# Designing a nanobody against an Arthrobacter SRPBCC family protein

Target, an SRPBCC family protein from Arthrobacter: MPWFRSKRNGPSGVPSLFTVRNSRVVPAEPHAVWNLIRPAEKARLLNSDIVQTFSAPAQPEVGGAIECFLAVVDGEEQFSAIVVLEEIENRLAVVRNWGSHDPLSRQEYHLAPSGEGTELTLISFFSHGPDAPVSLEKHQAGHHAWNEEYLTAVERYFTGV

Starting nanobody, numbered sequentially along its chain: EVQLVESGGGLVQPGGSLRLSCTASGMIFRILVMGWYRQAPGNQRELAATIVGSSLPIYADSVKGRFTISRDKNTVYLQMNSLKPEDTAVYYCHLLERTSRGENVDYWGQGTQVTVSS

Co-folded model of the target and the binder:
Amino acid sequence: MPWFRSKRNGPSGVPSLFTVRNSRVVPAEPHAVWNLIRPAEKARLLNSDIVQTFSAPAQPEVGGAIECFLAVVDGEEQFSAIVVLEEIENRLAVVRNWGSHDPLSRQEYHLAPSGEGTELTLISFFSHGPDAPVSLEKHQAGHHAWNEEYLTAVERYFTGV
Amino acid sequence: EVQLVESGGGLVQPGGSLRLSCTASGMIFRILVMGWYRQAPGNQRELAATIVGSSLPIYADSVKGRFTISRDKNTVYLQMNSLKPEDTAVYYCHLLERTSRGENVDYWGQGTQVTVSS
């Protein structure tokens, strides 16, 4: 009976930080891969659910501009946004998706030359605690699947398939 | 023409609170974003908090947990708690409109001064 431990106040739902890592060598040089993934307005090329992208403010010059997306999923409009935390052209982008209540979440995009191509590595950081609506395994699997779908879309863009 | 009118700035002690409000008037086709940017002397204007669409709040890391943004129709509010001297800035209301012609156009308020000083 698991109920007897649930009667005690443990740490107040302090979540632990987890990572998920996915990697793939894509057949394009780092500069070409970078120009596809940054800035994120080209997200429509990688995800057909996205019907509009926009920057806020519209005129960029910004240590705080956000990159916004409007998707239609199951007939419903969904807004999302990322905030760029760090960017090194052709090498690294670190972003946070602010549709989440998770203050520790972020997504890292690492680009490294690999032969004539690029090793594109996605590292997802997220919190998971005992009050999460899904199991840790399901949460991790969701990040893996999203990252693999993204990597497949980037690879497909450069191979034409 | 769209106009943004801010209010609620002022001088406050560290640890104090202020509430900013901004009302948009004029013919507005579609609001994509409404929120607040701030500019301290010698710095560039930076995001403080904004709402994307009708209900997606975005906060700068420096204000998370202390500031709360909310929107009711054409009015956006910024509740600023636990204020610090580094929050001292001119706070500008920002609205991004998608016009009927499909253009994204920024509008800015005149700014309201927030000063946090002992």
């Amino acid at each position: 009976m698991p109920w007897f431990r649930s009667k005690r106040n443990g740490p107040s739902g302090v979540p632990s930080l987890f990572t998920v890592r996915n990697s793939r060598v894509v057949p394009a040089e780092p500069h070409a891969v970078w120009n596809l993934i940054r800035p994120a307005e080209k997200a429509r090329l990688l995800n057909s659910d996205i019907v509009q992208t926009f920057s806020a403010p519209a005129q960029p010059e910004v240590g705080g501009a956000i990159e916004c997306f409007l998707a239609v999923v199951d007939g419903e409009e969904q807004f999302s946004a990322i905030v760029v935390l760090e960017e090194i052209e052709n090498r690294l982008a670190v972003v946070r998706n602010w549709g989440s209540h998770d203050p520790l979440s972020r997504q890292e995009y690492h680009l490294a030359p690999s032969g004539e191509g690029t090793e594109l590595t996605l590292i997802s950081f997220f919190s998971h605690g005992p009050d999460a609506p899904v199991s840790l395994e399901k949460h991790q699997a969701g990040h893996h699947a999203w990252n693999e779908e993204y990597l497949t879309a980037v690879e497909r863009y450069f191979t034409g398939v | 023409e769209v106009q943004l009118v801010e209010s609620g700035g002022g001088l406050v002690q560290p640890g104090g609170s202020l509430r900013l409000s901004c009302t948009a008037s004029g013919m507005i086709f579609r609001i994509l974003v409404m929120g607040w940017y701030r500019q301290a002397p010698g710095n560039q204007r930076e995001l403080a908090a904004t709402i994307v669409g009708s209900s997606l709040p975005i906060y700068a890391d420096s204000v998370k947990g202390r500031f709360t943004i909310s929107r009711d129709k054409n009015t956006v509010y910024l509740q600023m708690n636990s204020l610090k001297p580094e929050d001292t800035a001119v706070y500008y209301c920002h609205l991004l409109e998608r016009t009927s012609r499909g253009e994204n156009v920024d509008y800015w308020g005149q700014g309201t001064q927030v000063t946090v000083s002992s």

All structures and outcomes here are computed by a structural model, so they are plausible predictions that no experiment has verified.

## The binder's loops and their target partners

What happens with L56M+D106V, when the binder's L56 rests against target S80, and its D106 lies against target P57 and A58 while hydrogen-bonding to the backbone of A58 and Q59?

Prediction: The design is far less likely to bind than the starting nanobody, which remains the incumbent, or best design so far. The model cannot place it reliably on the target. Valine cannot make aspartate's side-chain hydrogen bonds, a plausible cause, although L56M may contribute.

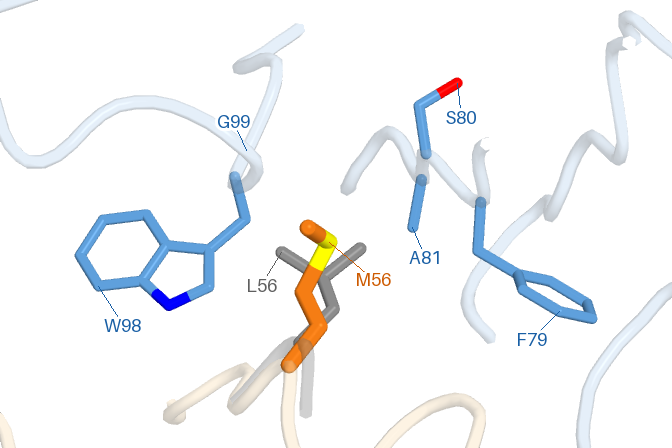
L56M overlaid on the earlier pose near target F79, S80 and W98, with the old side chain gray, the new one orange and target residues blue. These views use one predicted model apiece and draw its polar contacts as dashes; a bond that most other predictions lack is treated as absent in the text.

How does R30N+E103D fare, given that binder R30 forms a salt bridge with target E77 and binder E103 has no lasting contact?

Prediction: Binding is predicted to stay about the same, and the incumbent stands. Neither new residue holds on to the target, while binder L47 gains a backbone hydrogen bond with target G63. The salt bridge appears dispensable, perhaps because water competes for its charges.

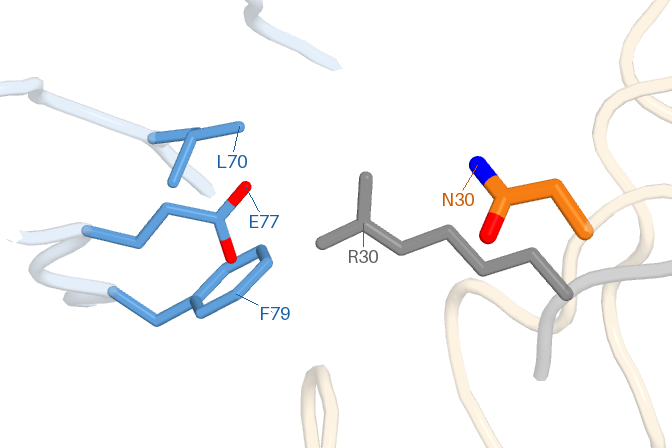
R30N beside target L70, E77 and F79.

What about L32W+D106V, which enlarges a binder leucine touching target F54 and replaces the aspartate bonded to the backbone of target A58 and Q59?

Prediction: The pair is predicted to diminish binding sharply, and no dependable complex emerges. Tryptophan may crowd target F54, but D106V has now given this result with two different partners, which points toward the lost backbone bonds.

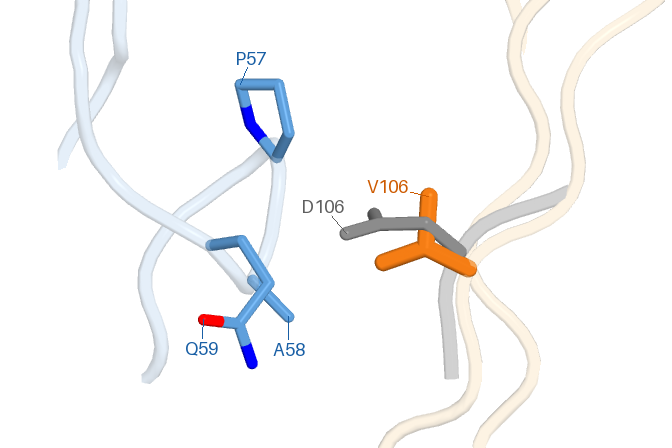
D106V overlaid on the earlier pose, with target P57, A58 and Q59.

What does R30N+S54R do, exchanging the binder's partner for target E77 and a CDR2 serine with no stable target contact?

Prediction: By the model, this design is about as likely to bind as the incumbent, and it is not kept. Neither new side chain finds a steady partner. Binder V33 gains contact with target F54 and binder L47 bonds to target G63, while binder Y37 loses its bond to the backbone of target A56. Again, the salt bridge seems to matter little.

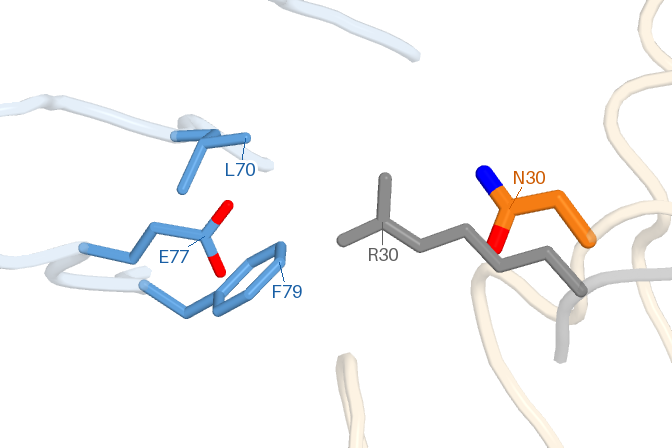
R30N with target L70, E77 and F79 nearby.

What follows from V52E+R98Q, where binder V52 sits against target C68 and F79, and binder R98 against target Q52?

Prediction: Binding becomes much less likely, and the model finds no convincing arrangement. A charged glutamate would have to shed water to occupy this nonpolar patch, which probably costs too much. The share due to R98Q cannot be separated.

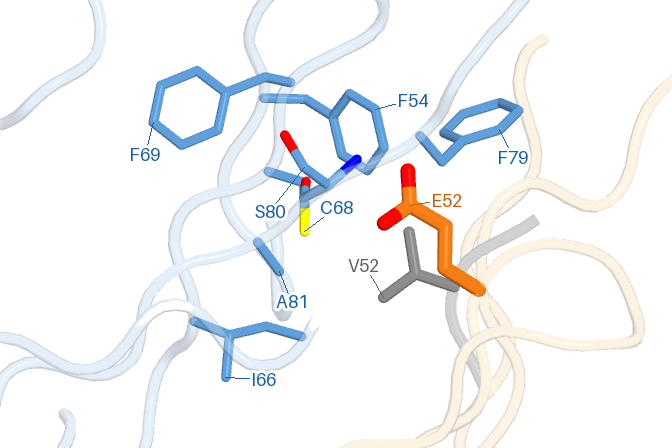
V52E overlaid on the earlier pose, among target F54, I66, C68 and F79.

## CDR2 and CDR3 along the target's strands and P57 loop

How does the model treat T50L+N104W, given that binder T50 only grazes target I66, and binder N104 only grazes target Q52, F54 and A58?

Prediction: These swaps are predicted to diminish binding. The tryptophan settles against target Q52 and F54, while the leucine merely brushes target A56 and I66. The added contact does not explain the decline; extra bulk or lost polarity at either site might.

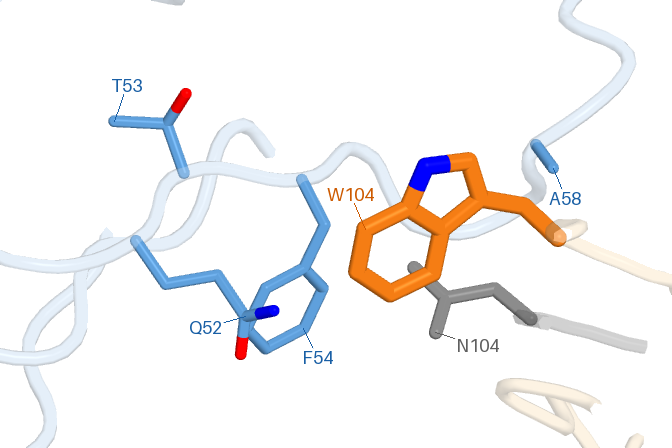
N104W near target Q52, T53, F54 and A58.

What if N104M+D106L makes two binder residues nonpolar, one skimming target Q52, F54 and A58, the other bonded to the backbone of target A58 and Q59?

Prediction: The design is far less likely to bind and has no reliable modelled position. Leucine is close to aspartate in shape, so the result suggests that binder position 106 needs polar chemistry, though N104M could also contribute.

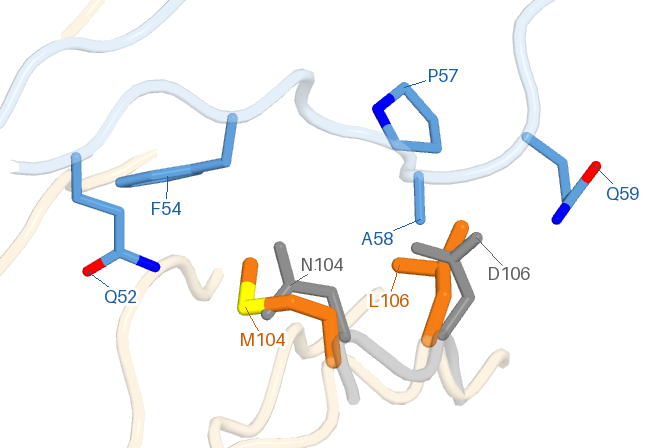
D106L and N104M overlaid on the earlier pose, with target Q52, F54, P57, A58 and Q59.

What comes of Y59T+R98N, which shortens binder Y59, at the fringe of target W98, and binder R98, lying against target Q52?

Prediction: This pair is predicted to boost binding, and the design becomes the incumbent, carrying both swaps forward. The threonine only brushes target W98, and the asparagine only brushes target Q52. These contacts offer no clear explanation. Removing a long, flexible arginine may lower the cost of ordering CDR3, but neither swap is tested alone.

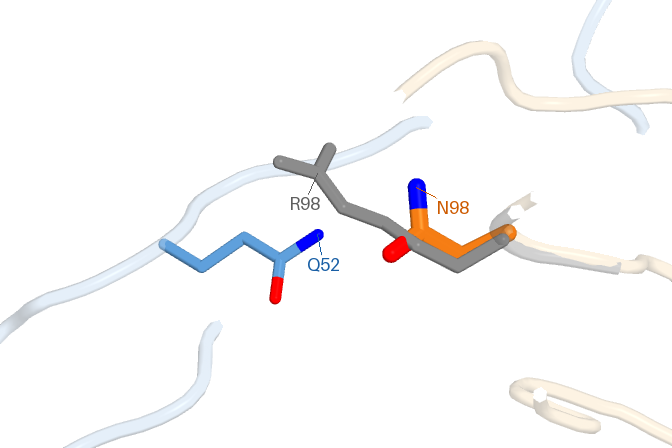
R98N next to target Q52.

Where does N104G+D106S lead, with binder N104 now lightly touching target F54 and A58, and binder D106 still bonded to the backbone of target A58 and Q59?

Prediction: Compared with the new incumbent, binding is predicted to diminish greatly, and the model settles on no trustworthy complex. Serine is polar but shorter and uncharged, so it may be unable to reproduce aspartate's bonds. Glycine may also loosen the loop.

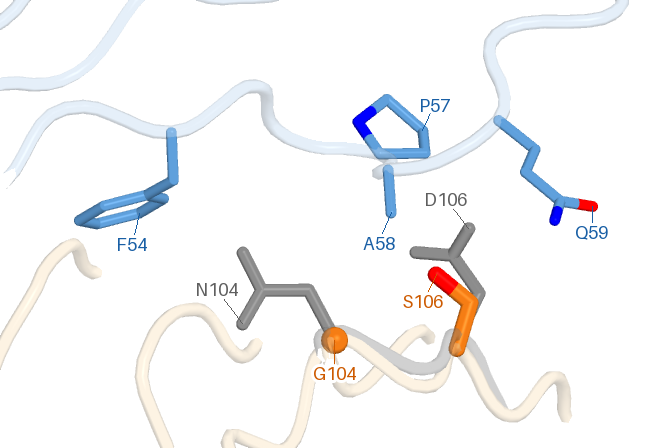
D106S and N104G overlaid on the earlier pose, with target F54, P57, A58 and Q59.

What is the effect of L56V+H94M, when binder L56 nestles among target F79, S80 and W98, and binder H94 lies against target P57?

Prediction: The model finds this design less likely to bind. Valine keeps only target F79, and methionine just grazes target A56 and P57. Binder R45 and L47 gain backbone bonds to target G63, and L47 also meets target G64, but these gains apparently cannot offset the looser fit at the swapped sites.

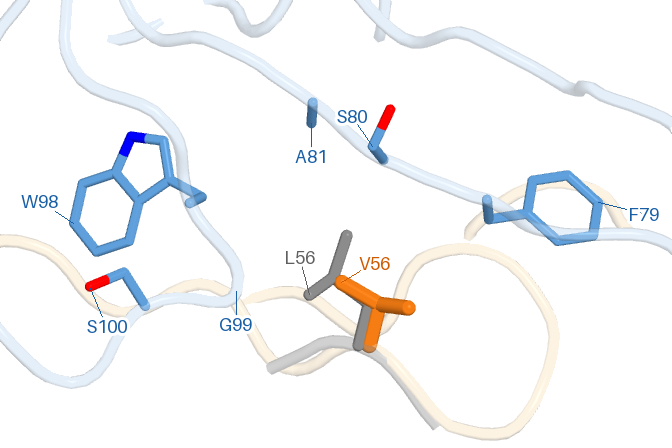
L56V near target F79, S80, W98 and G99.

What happens under I58T+L96D, given that binder I58 contacts target I66 and W98, and binder L96 covers target F54 and A56?

Prediction: Binding is much less likely by the model, which cannot position the nanobody with confidence. Both swaps put polar groups against largely nonpolar surfaces. Burying aspartate's charge is probably costly, although either swap could be responsible.

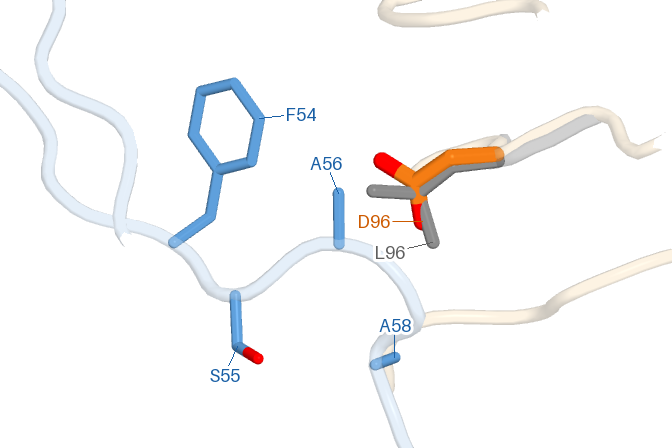
L96D overlaid on the earlier pose, with target F54, S55, A56 and A58.

How about P57K+N104T, where binder P57 scarcely reaches target W98 and binder N104 scarcely reaches target F54 and A58?

Prediction: The design is more likely to bind, by the model, and becomes the incumbent with both swaps kept. The lysine only skims target W98, and the threonine skims target Q52, F54 and A58. Elsewhere, binder L32 now reaches target F79, and binder N98 hydrogen-bonds to target Q52. The benefit may be indirect, with one or both swaps letting the loops sit better.

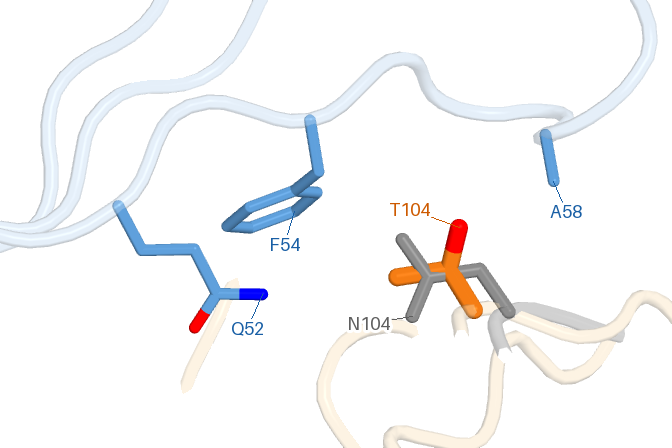
N104T beside target Q52, F54 and A58.

## Around the target's F54, F79 and W98

What does L56K+N98W bring, replacing the binder leucine set among target F79, S80, W98 and G99 and the asparagine bonded to target Q52?

Prediction: Together the swaps are predicted to diminish binding severely. Lysine makes only glancing contact with target F79 and W98. Tryptophan leans on target Q52 and L70 without the hydrogen bond, while binder Y37 gains a bond to the backbone of target A56. Lost nonpolar contact at one site and lost polar pairing at the other probably outweigh the additions.

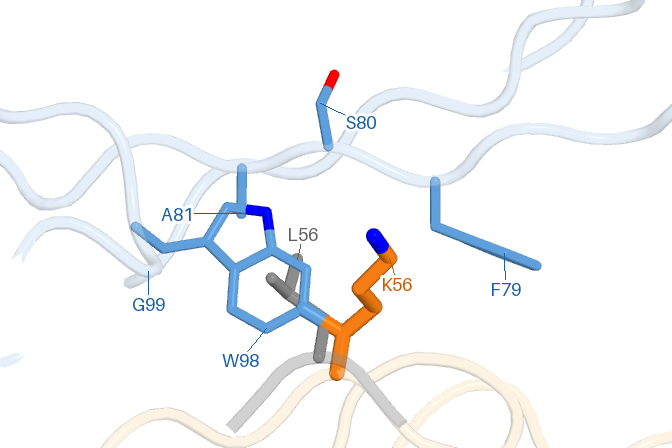
L56K among target F79, S80, W98 and G99.

And V52L+L56I, which alters the binder valine touching target F54, C68 and F79 and the leucine touching target F79, S80, W98 and G99?

Prediction: Modelled binding is essentially unchanged, so the incumbent stays. Binder L52 keeps the valine's partners and adds target S80, which binder I56 gives up. Binder T104 also makes firmer contact with target F54. The patch seems to accept different branched, nonpolar side chains as long as it stays covered.

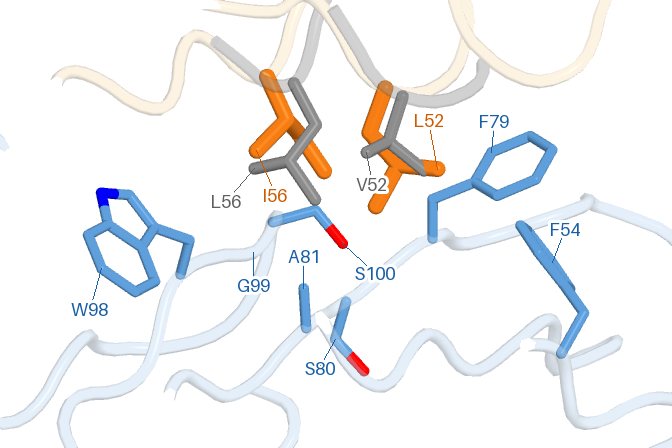
L56I and V52L with target F54, F79, S80, W98 and G99.

What results from T50F+T104M, enlarging two binder threonines, the first just reaching target I66 and the second just reaching target Q52, F54 and A58?

Prediction: By the model, binding is less likely. Phenylalanine rests on target I66 and methionine on target F54. Binder Y37 gains bonds to the backbone of target A56 and G64, and binder H94 meets target A56. These gains leave the decline unexplained, though it echoes the earlier enlargement of the same two positions.

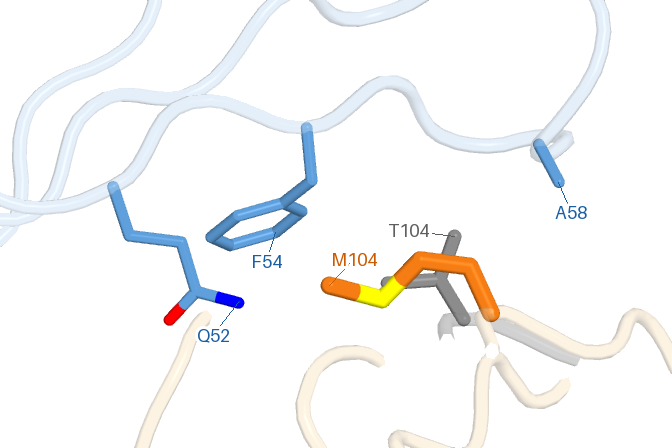
T104M near target Q52, F54 and A58.

How does T50F+N98Q compare, changing the binder threonine at the edge of target I66 and lengthening the asparagine bonded to target Q52?

Prediction: This combination is also predicted to diminish binding. Glutamine preserves the bond to target Q52, phenylalanine contacts target I66, and binder Y37 again bonds to the backbone of target A56 and G64. Every design enlarging binder T50 falls behind, which suggests that a small residue suits the site, though none isolates that swap.

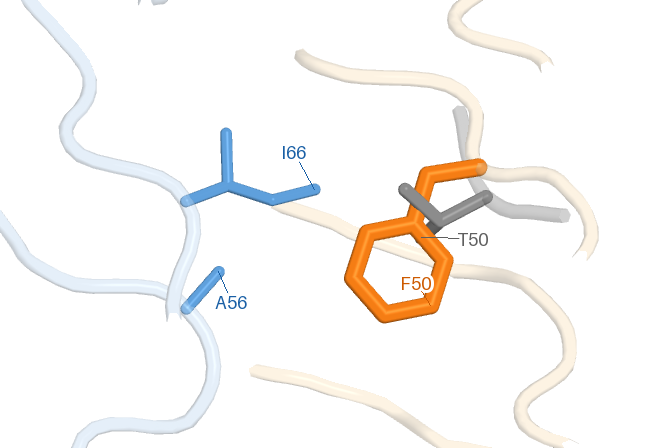
T50F beside target A56 and I66.

What does the model make of V52L+L96W, where binder V52 meets target F54, C68 and F79, and binder L96 meets target F54, A56 and A58?

Prediction: The design is far less likely to bind. The new leucine loses target F54, and the tryptophan loses target A56. Binder L47 leaves target I66, and binder D106 loses its bond to target Q59, although binder V33 gains target F54 and binder Y37 gains target A56 and V62. Since V52L is tolerated alongside L56I, the likelier cause is the bulky tryptophan shifting the interface.

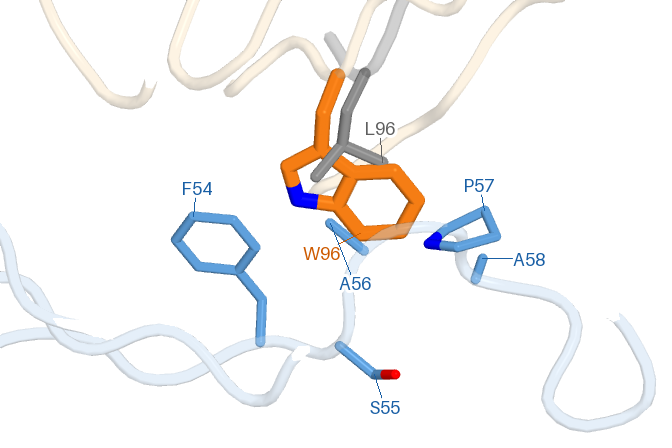
L96W with target F54, A56, P57 and A58.

## The whole interface

The best design overall carries P57K+Y59T+R98N+N104T. By the model it is far more likely to bind than the starting nanobody, and its interface is predicted with confidence.

Its sequence: EVQLVESGGGLVQPGGSLRLSCTASGMIFRILVMGWYRQAPGNQRELAATIVGSSLKITADSVKGRFTISRDKNTVYLQMNSLKPEDTAVYYCHLLENTSRGETVDYWGQGTQVTVSS

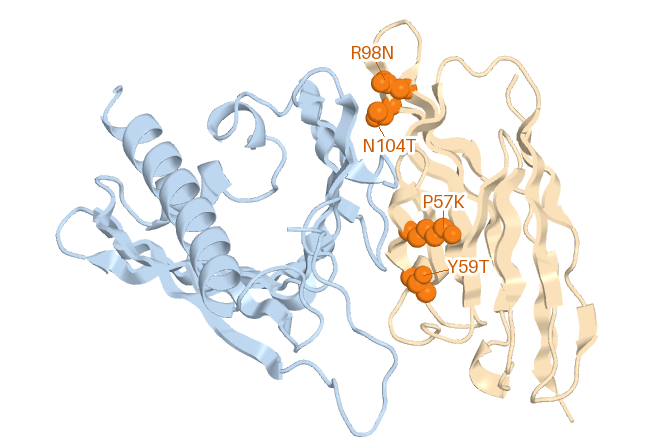
The final complex, with the target pale blue, the binder pale orange and side chains that differ from the start as orange spheres.

The predictions favor an aspartate at binder position 106, hydrogen-bonded to the backbone of target A58 and Q59, with binder Y37, H94 and W108 gathered around target P57. Every design replacing that aspartate fares far worse, though always with a second swap present.

They also favor medium-sized nonpolar side chains over the target's strands: binder L32, V52 and L96 around target F54, and binder L56 and I58 across target F79, W98 and I66. At the margins, the favored design has compact polar residues at binder positions 59, 98 and 104 and a lysine at 57, whose individual contributions are unknown. The salt bridge from binder R30 appears optional.

The predictions argue against charges at binder positions 52, 56 and 96, a shorter side chain at 56, and added bulk at 50, 96 or 104. They favor preserving the nonpolar fit and the aspartate's backbone bonds over adding large side chains for extra contact.